User: The target is an archaeal HNH endonuclease: MSISLKQLEKAIKKSYCRESCHYKFLWDDKSLPDSAGHCRVVSLIVNDYFGGDILYSNVKGNPKWDHYWNRLDNGKEVDFTMDQFPKNVKFVKFKIISRKDVLSSKRTQKGYRILKKRLFKIL
The starting nanobody is: QVQLQESGGGLVQAGGSLRLSCKASGIIIEEYEMTWYRQAPGKERELVALIAESYPDYTVDSVKGRFTISRDNVQNTVYLEMNNLKPEDTAVYYCNALNEKTGDDYWGQGTQVTVSS

Backbone model:
């Protein structure tokens, strides 16, 4: 696939749905952007197209509130789901997490299949 | 035989308080994402609050600071403490129990909350 990061981001934004959201209640909160609950799945998709590392952290002071994003081989960090967080959010030191570990849960596998299928129809 | 039974609704003046309860039978609430939703006439059902092992206690912005979700695992009951109630809080309030791993998704029948001005 030969698409730009900007093209991928636009296509991902058109692909979100309730069924691809990791936490269905986040989709049901109308005050949140559609990206909320999608960080795991989006990190996998960015990794599909651009490789690199998947990064994992959680909100400082809140270990249940986790986040996934990407770092490309050139060191550029890519985070299409950052808009779900408050502007002043702070994270603990990130870890690199394997693709296999992100996909270890059936919930993530399901959301990933759904969003990929919808994305493929747009691209 | 899963049942979620809401109670504690009623008619209250603006500025008043109510405490909703959702007593569960046939499930262990710790294994579920427990949520409160509400639905006003002619509107879509909307999230109010969540309590779960897998996510921080959560309330939507429109009720933040006024509503508090909690649970009592011994009584297998979820609560919604509602303070400083406003007419726009008028709705049927529903308890939901979701286990994403199993696909279980249970709803109560709802309790009416009416806030008069």
């Amino acid at each position: 696939m030969s698409i730009s990061l900007k093209q991928l981001e636009k296509a991902i934004k058109k692909s979100y749905c309730r069924e691809s959201c990791h936490y269905k209640f986040l989709w049901d909160d109308k005050s949140l952007p559609d990206s909320a609950g999608h960080c795991r799945v989006v990190s996998l998709i960015v990794n599909d197209y651009f490789g690199g590392d998947i990064l994992y952290s959680n909100v400082k002071g809140n270990p249940k509130w986790d986040h996934y994003w990407n770092r490309l081989d050139n060191g550029k960090e890519v985070d299409f789901t950052m808009d779900q967080f408050p502007k002043n959010v702070k994270f603990v030191k990130f870890k690199i997490i394997s693709r296999k570990d992100v996909l270890s849960s059936k919930r993530t596998q399901k959301g990933y299949r759904i969003l990929k299928k919808r994305l493929f129809k747009i691209l | 035989q899963v049942q979620l039974q809401e109670s504690g609704g009623g008619l209250v003046q603006a500025g008043g308080s109510l405490r909703l309860s959702c007593k569960a039978s046939g499930i262990i609430i710790e294994e579920y994402e427990m949520t409160w939703y509400r639905q006003a006439p002619g509107k879509e059902r909307e999230l109010v609050a969540l309590i779960a092992e897998s996510y921080p206690d959560y309330t939507v912005d429109s009720v933040k600071g006024r509503f508090t979700i909690s649970r009592d695992n011994v009584q297998n009951t979820v609560y919604l403490e509602m303070n400083n109630l406003k007419p726009e809080d008028t709705a049927v309030y529903y308890c939901n129990a979701l286990n994403e791993k199993t696909g279980d998704d249970y709803w109560g029948q709802g309790t009416q909350v009416t806030v008069s001005s």

Model: All structures and binding outcomes here are computed predictions, not laboratory measurements.

User: The first round mutates nanobody serine 54, numbered sequentially along the chain, to glutamate. Ser54 makes a backbone hydrogen bond with target Tyr23. Is this an improvement?

Model: No, a predicted regression. Glu54 only grazes target Tyr23 and Lys64, and its neighbours lose packing against target Leu26 and Trp65. The longer, charged side chain probably fits this part of CDR2 poorly.

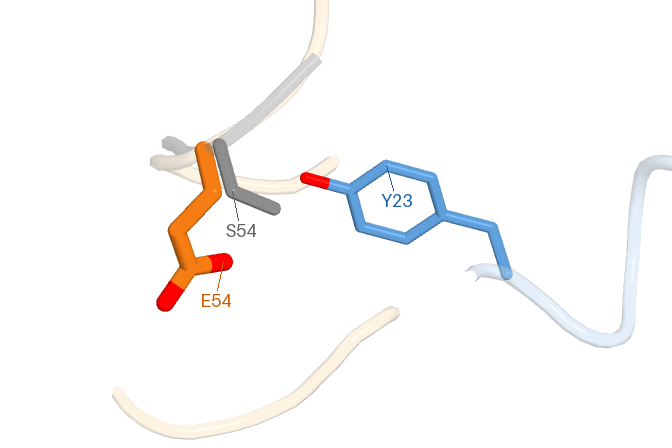
Serine 54 to glutamate beside Tyr23, with the old side chain gray, the new one orange and target residues blue. The close-ups each come from a single predicted structure, whose polar contacts are dashed; some don't hold up in repeat predictions, and the text doesn't count them.

User: Is predicted binding tighter or looser after serine 54 to threonine, at that same contact?

Model: Neither, really, in the prediction, so serine stays. Thr54 keeps the bond to target Tyr23, suggesting that another small hydroxyl side chain serves equally well.

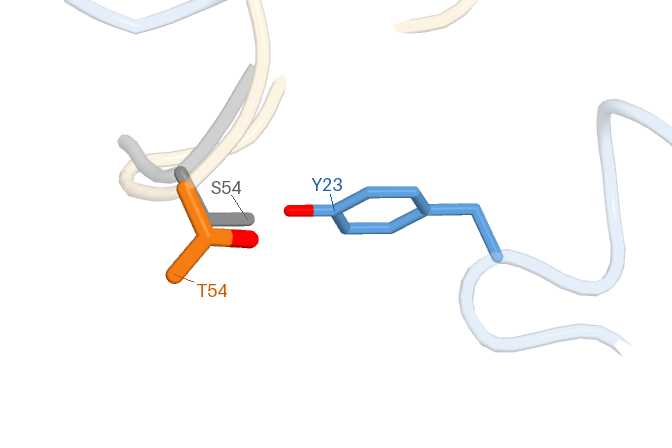
Serine 54 to threonine, beside target Tyr23.

User: Is weaker binding predicted for serine 54 to glycine?

Model: Yes, much weaker binding is predicted. No reliable pose emerges. Although the original bond involves backbone, glycine may leave the loop too flexible to hold its shape.

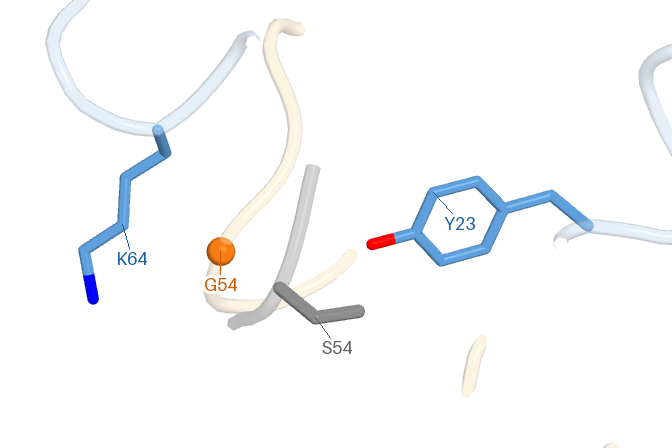
Serine 54 to glycine, with target Tyr23 and Lys64.

User: Binder Tyr58 rests against target Asp29 and hydrogen-bonds to it. Does tyrosine 58 to asparagine improve modelled binding?

Model: No, a large regression is predicted, and the nanobody cannot be placed with confidence. Asparagine can hydrogen-bond, but presumably lacks the ring's reach and packing surface.

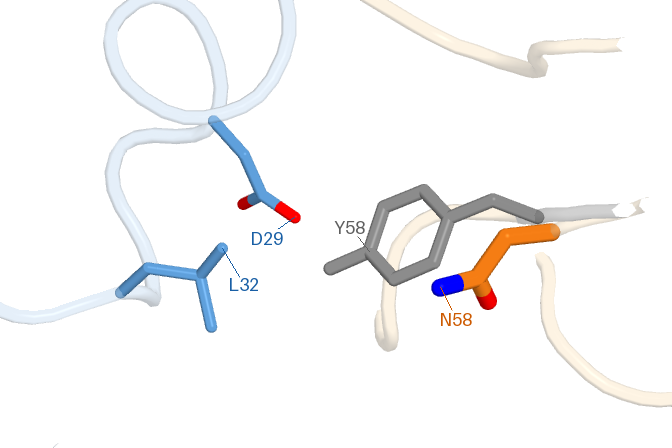
Tyrosine 58 to asparagine, overlaid on the earlier pose, with target Asp29 and Leu32.

User: Binder Tyr55 packs against target Tyr23, Phe25, Leu26 and Trp65, hydrogen-bonding to the last. Is computed binding tighter or looser after tyrosine 55 to methionine?

Model: Far looser, as modelled, with no dependable binding arrangement. This largely aromatic patch seems to need a broad, rigid ring that flexible methionine cannot replace.

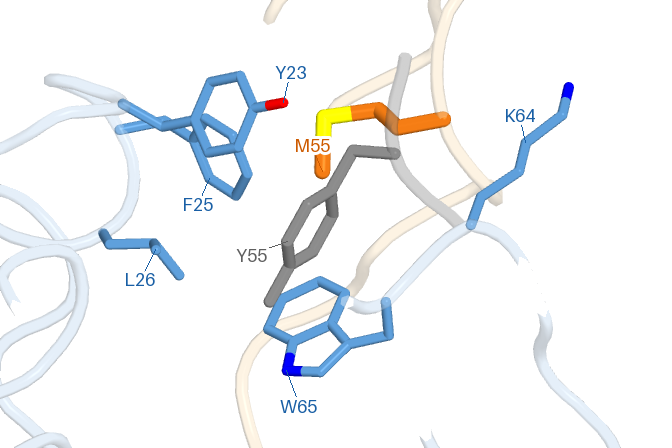
Tyrosine 55 to methionine, with target Tyr23, Phe25, Leu26, Lys64 and Trp65.

User: Gly103 in CDR3 has no consistent target contact. Is the glycine 103 to leucine variant predicted to bind less well?

Model: No, better binding is expected, and this becomes the current lead. Leu103 packs against target Arg107. Binder Glu100 trades packing on that arginine for a backbone hydrogen bond to it, while both Glu100 and binder Leu98 lose contacts with target Lys24. Leucine probably supplies a nonpolar surface for the arginine's hydrocarbon stem.

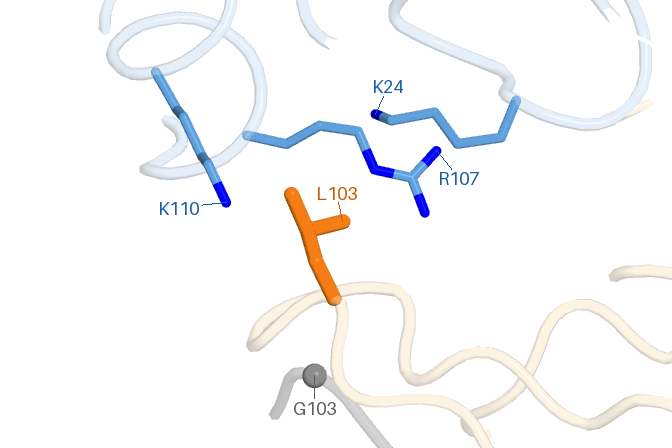
Glycine 103 to leucine, with target Lys24, Arg107 and Lys110.

User: Binder Glu53 makes a backbone hydrogen bond with target Lys64. Does glutamate 53 to leucine improve on the current lead?

Model: No, predicted binding regresses. The bond survives, while target Phe25 loses packing from binder Tyr58 and gains it from binder Glu33. Removing a negative charge near the lysine may be the cost.

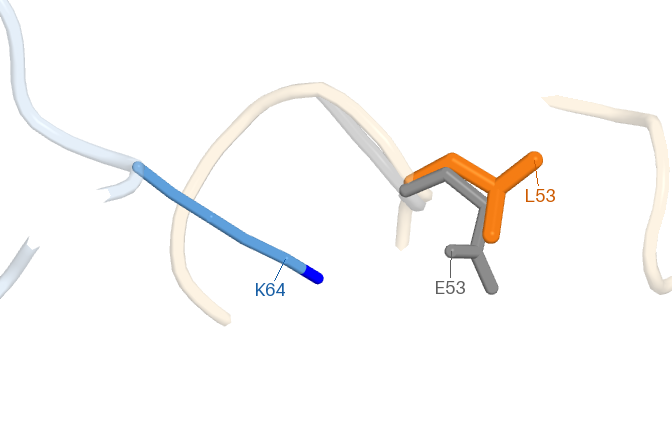
Glutamate 53 to leucine, beside target Lys64.

User: Binder Leu98 now just brushes target Arg107. Is modelled binding tighter or looser after leucine 98 to phenylalanine?

Model: Looser, by prediction. Phe98 lies against the arginine, and binder Glu100 gains packing and a salt bridge there but loses its backbone hydrogen bond. Binder Tyr58 also comes off target Phe25. The bulkier ring may disturb more useful contacts than it creates.

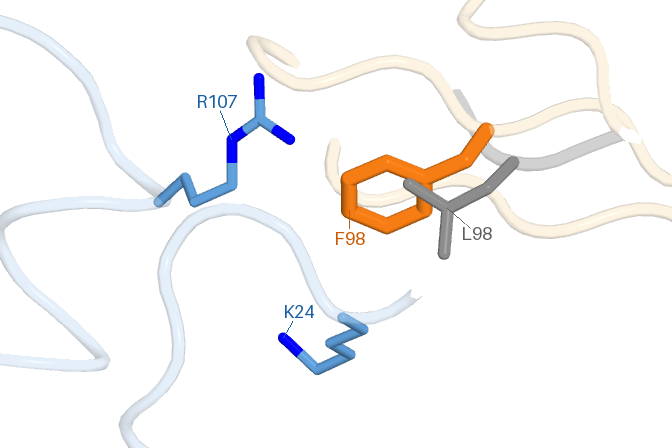
Leucine 98 to phenylalanine, with target Lys24 and Arg107.

User: Back at the backbone bond with target Lys64, is glutamate 53 to glycine predicted to weaken binding?

Model: Yes, far weaker binding is expected. That bond persists, but binder Tyr55 loses its hydrogen bond to target Trp65. Glycine removes the charge and adds flexibility, which could explain why it costs more than leucine.

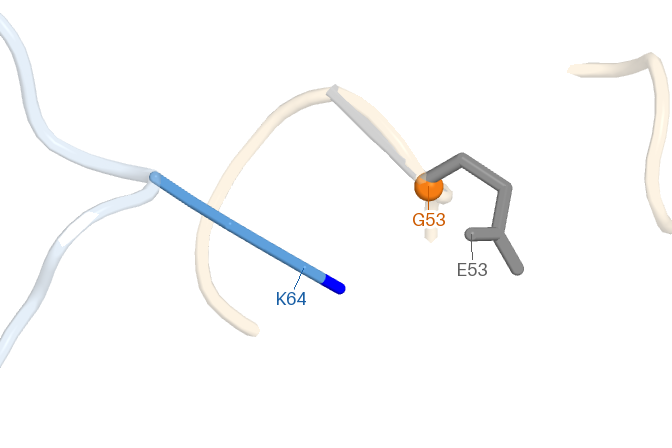
Glutamate 53 to glycine, beside target Lys64.

User: Binder Pro56 sits against target Asn62, Lys64 and Trp65. Is proline 56 to valine an improvement?

Model: No, a large computed regression, with no trustworthy pose. Valine is similarly small and nonpolar, so proline's hold on the backbone is probably what matters.

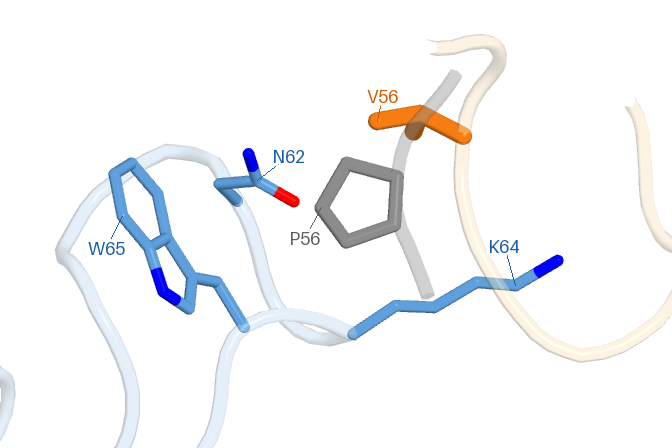
Proline 56 to valine, with target Asn62, Lys64 and Trp65.

User: Binder Glu100 has its backbone hydrogen bond to target Arg107. Is computed binding tighter or looser after glutamate 100 to lysine?

Model: Much looser, the prediction says. Lys100 hardly meets the arginine, plausibly because their positive charges repel. Binder Pro56 also loses target Trp65, and new packing on target Asp29 does not compensate.

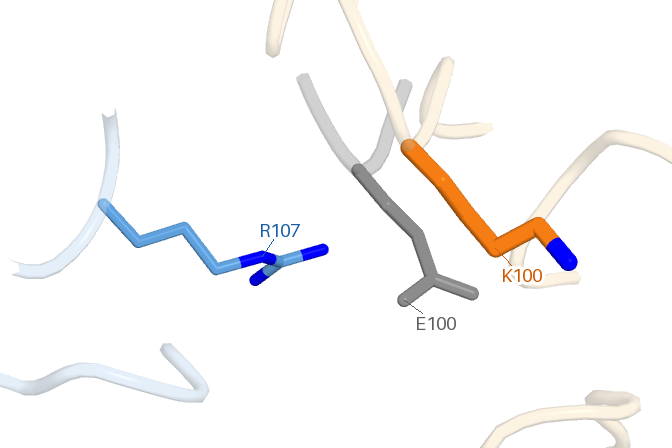
Glutamate 100 to lysine, beside target Arg107.

User: In the current lead, Tyr58 touches target Phe25 and hydrogen-bonds to target Asp29. Is the tyrosine 58 to tryptophan variant expected to bind less well?

Model: Yes, much weaker binding is predicted. Trp58 keeps both contacts and adds target Leu26 and Leu32. However, binder Ser54 loses its bond to target Tyr23, and binder Tyr55 loses its packing on target Leu26 and its bond to Trp65. The larger ring appears to gain its contacts at its neighbours' expense.

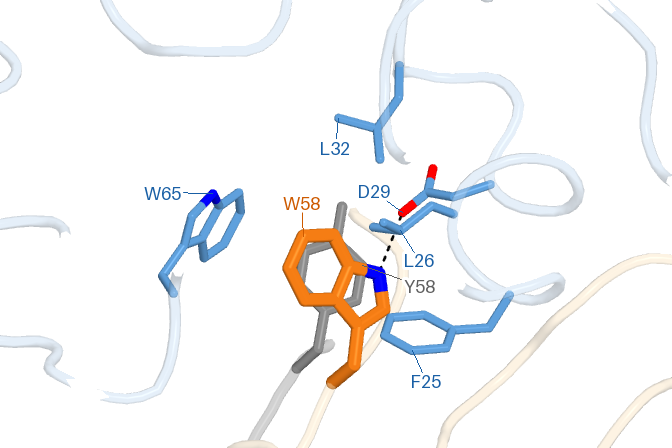
Tyrosine 58 to tryptophan, with target Phe25, Leu26, Asp29, Leu32 and Trp65.

User: Ala52 in CDR2 only skims target Lys64. Does alanine 52 to proline improve modelled binding?

Model: Yes, a predicted improvement, and it joins Leu103 in the current lead. Pro52 packs against target Tyr23 and Phe25 and makes a backbone hydrogen bond with Lys64. The pose shifts: binder Ser54 gains hydrogen bonds to target Arg40 and Asp66, and binder Tyr55 pairs backbone to backbone with target Lys64. In the framework, Tyr37 releases target Asp28, and Leu47 leaves target Phe25. Proline likely both adds packing and stiffens the loop in a useful shape.

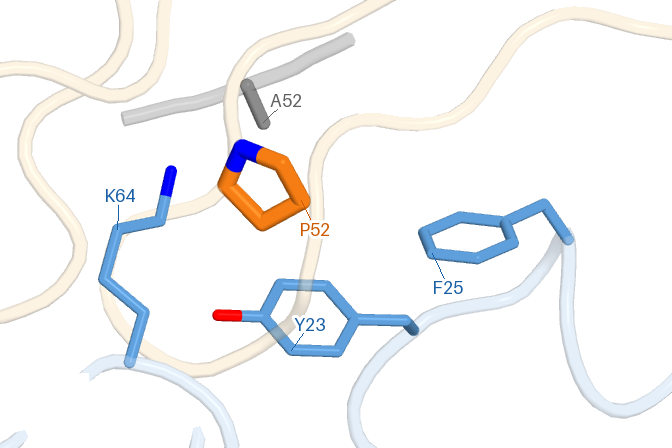
Alanine 52 to proline, with target Tyr23, Phe25 and Lys64.

User: Asn99 in CDR3 makes no lasting target contact. Is predicted binding tighter or looser after asparagine 99 to serine?

Model: Neither, as computed, so asparagine stays. Ser99 does not engage the target either, and new packing between binder Glu100 and target His22 brings no evident benefit.

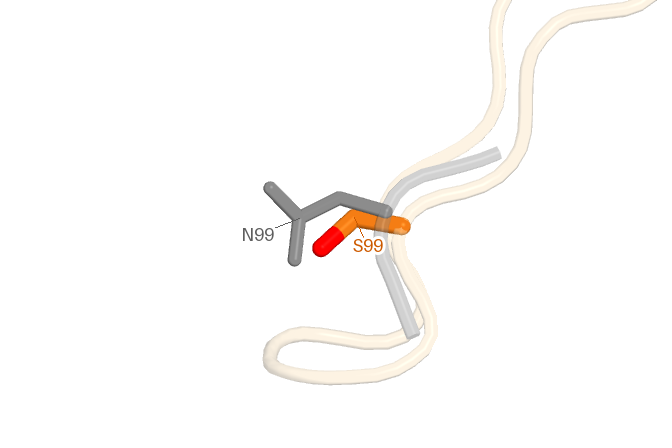
Asparagine 99 to serine, with no target residue close enough to draw.

User: Binder Pro56 now rests on target Trp65. Is weaker binding predicted for proline 56 to serine?

Model: Yes, far weaker binding is expected. Ser56 hydrogen-bonds to target Asn62 instead, and binder Arg71 comes close to the similarly charged target Lys64. As with valine, losing proline's rigid ring is the likely problem.

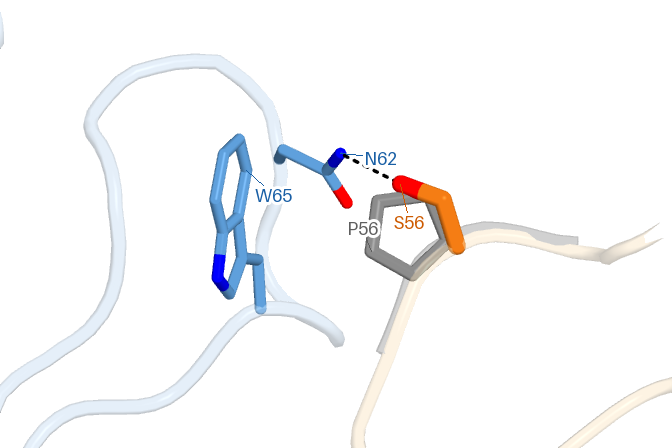
Proline 56 to serine, with target Asn62 and Trp65.

User: Binder Glu53 now only grazes target Tyr23 and Lys64. Is glutamate 53 to leucine an improvement in this setting?

Model: No, predicted binding is neither better nor worse, and glutamate stays. Leu53 touches just as lightly. Binder Ser54 gains packing on target Tyr23, while binder Glu100 loses a backbone bond to target Ser105. The earlier penalty probably disappears because the shifted pose relies less on position 53.

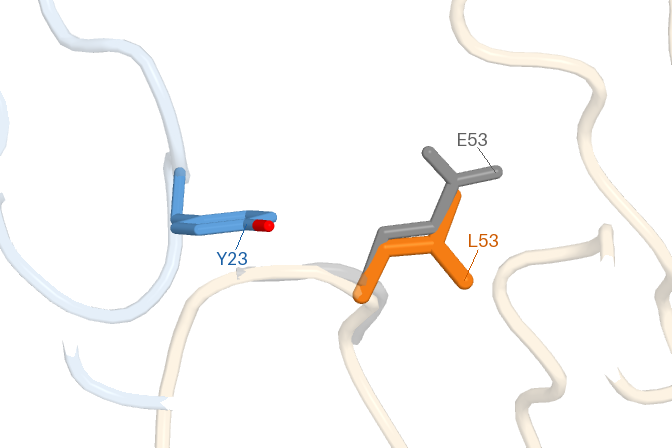
Glutamate 53 to leucine, beside target Tyr23.

User: Ile28 in CDR1 has no stable target contact. Is predicted binding tighter or looser after isoleucine 28 to threonine?

Model: Neither, as modelled, and the current lead stands. Thr28 forms no regular contact either, which probably explains the indifference.

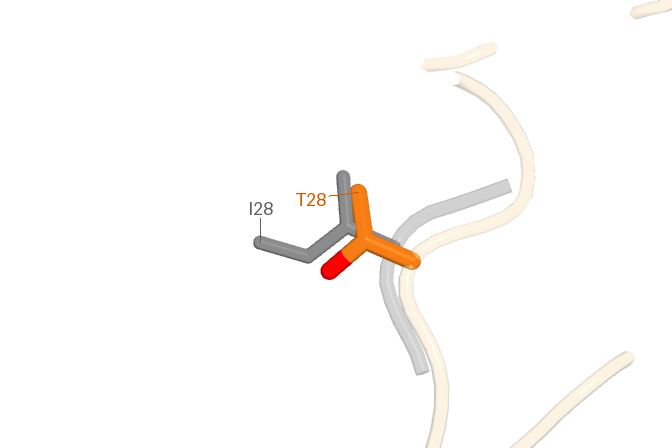
Isoleucine 28 to threonine, with no target residue close enough to draw.

User: Which design comes out best, and what does this target want?

Model: The best combines glycine 103 to leucine with alanine 52 to proline. It has a confidently modelled interface and is predicted to bind far better than the start: QVQLQESGGGLVQAGGSLRLSCKASGIIIEEYEMTWYRQAPGKERELVALIPESYPDYTVDSVKGRFTISRDNVQNTVYLEMNNLKPEDTAVYYCNALNEKTLDDYWGQGTQVTVSS

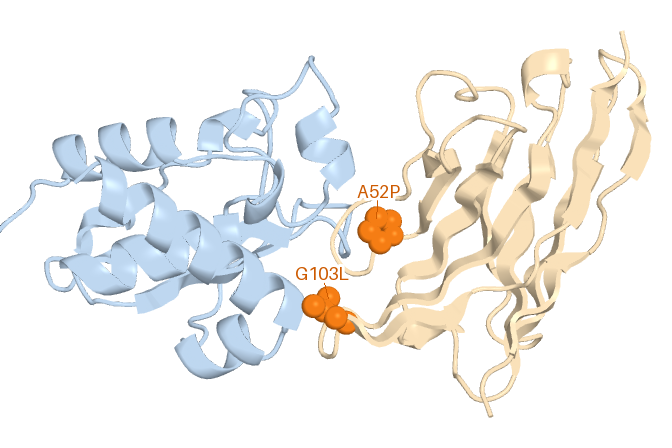
The final complex, with the target pale blue, the binder pale orange and the mutated side chains as orange spheres.

The predictions favor a firmly shaped CDR2 against the target's aromatic Tyr23, Phe25 and Trp65. That means prolines at binder positions 52 and 56, a small hydroxyl residue at 54, and tyrosines at 55 and 58. Binder Leu50 adds packing on target Phe25, and binder Asp57 forms a salt bridge with target Lys64.

Around target Arg107, they favor negative charge and moderate nonpolar bulk. Binder Glu33 and Glu100 form salt bridges with it, Leu103 lies against it, and the backbone of binder Glu100 and Lys101 pairs with the target's in this stretch.

They disfavor glycine at binder positions 53 and 54, glutamate at 54, methionine at 55, replacing Pro56, a smaller or larger residue at 58, phenylalanine at 98 and a positive charge at 100. Positions 28 and 99 tolerate the mutations tried, while 53 accepts leucine only once Pro52 is present. Extra contacts from a bigger side chain appear not to pay when they unsettle the CDR2 contacts that carry the interface.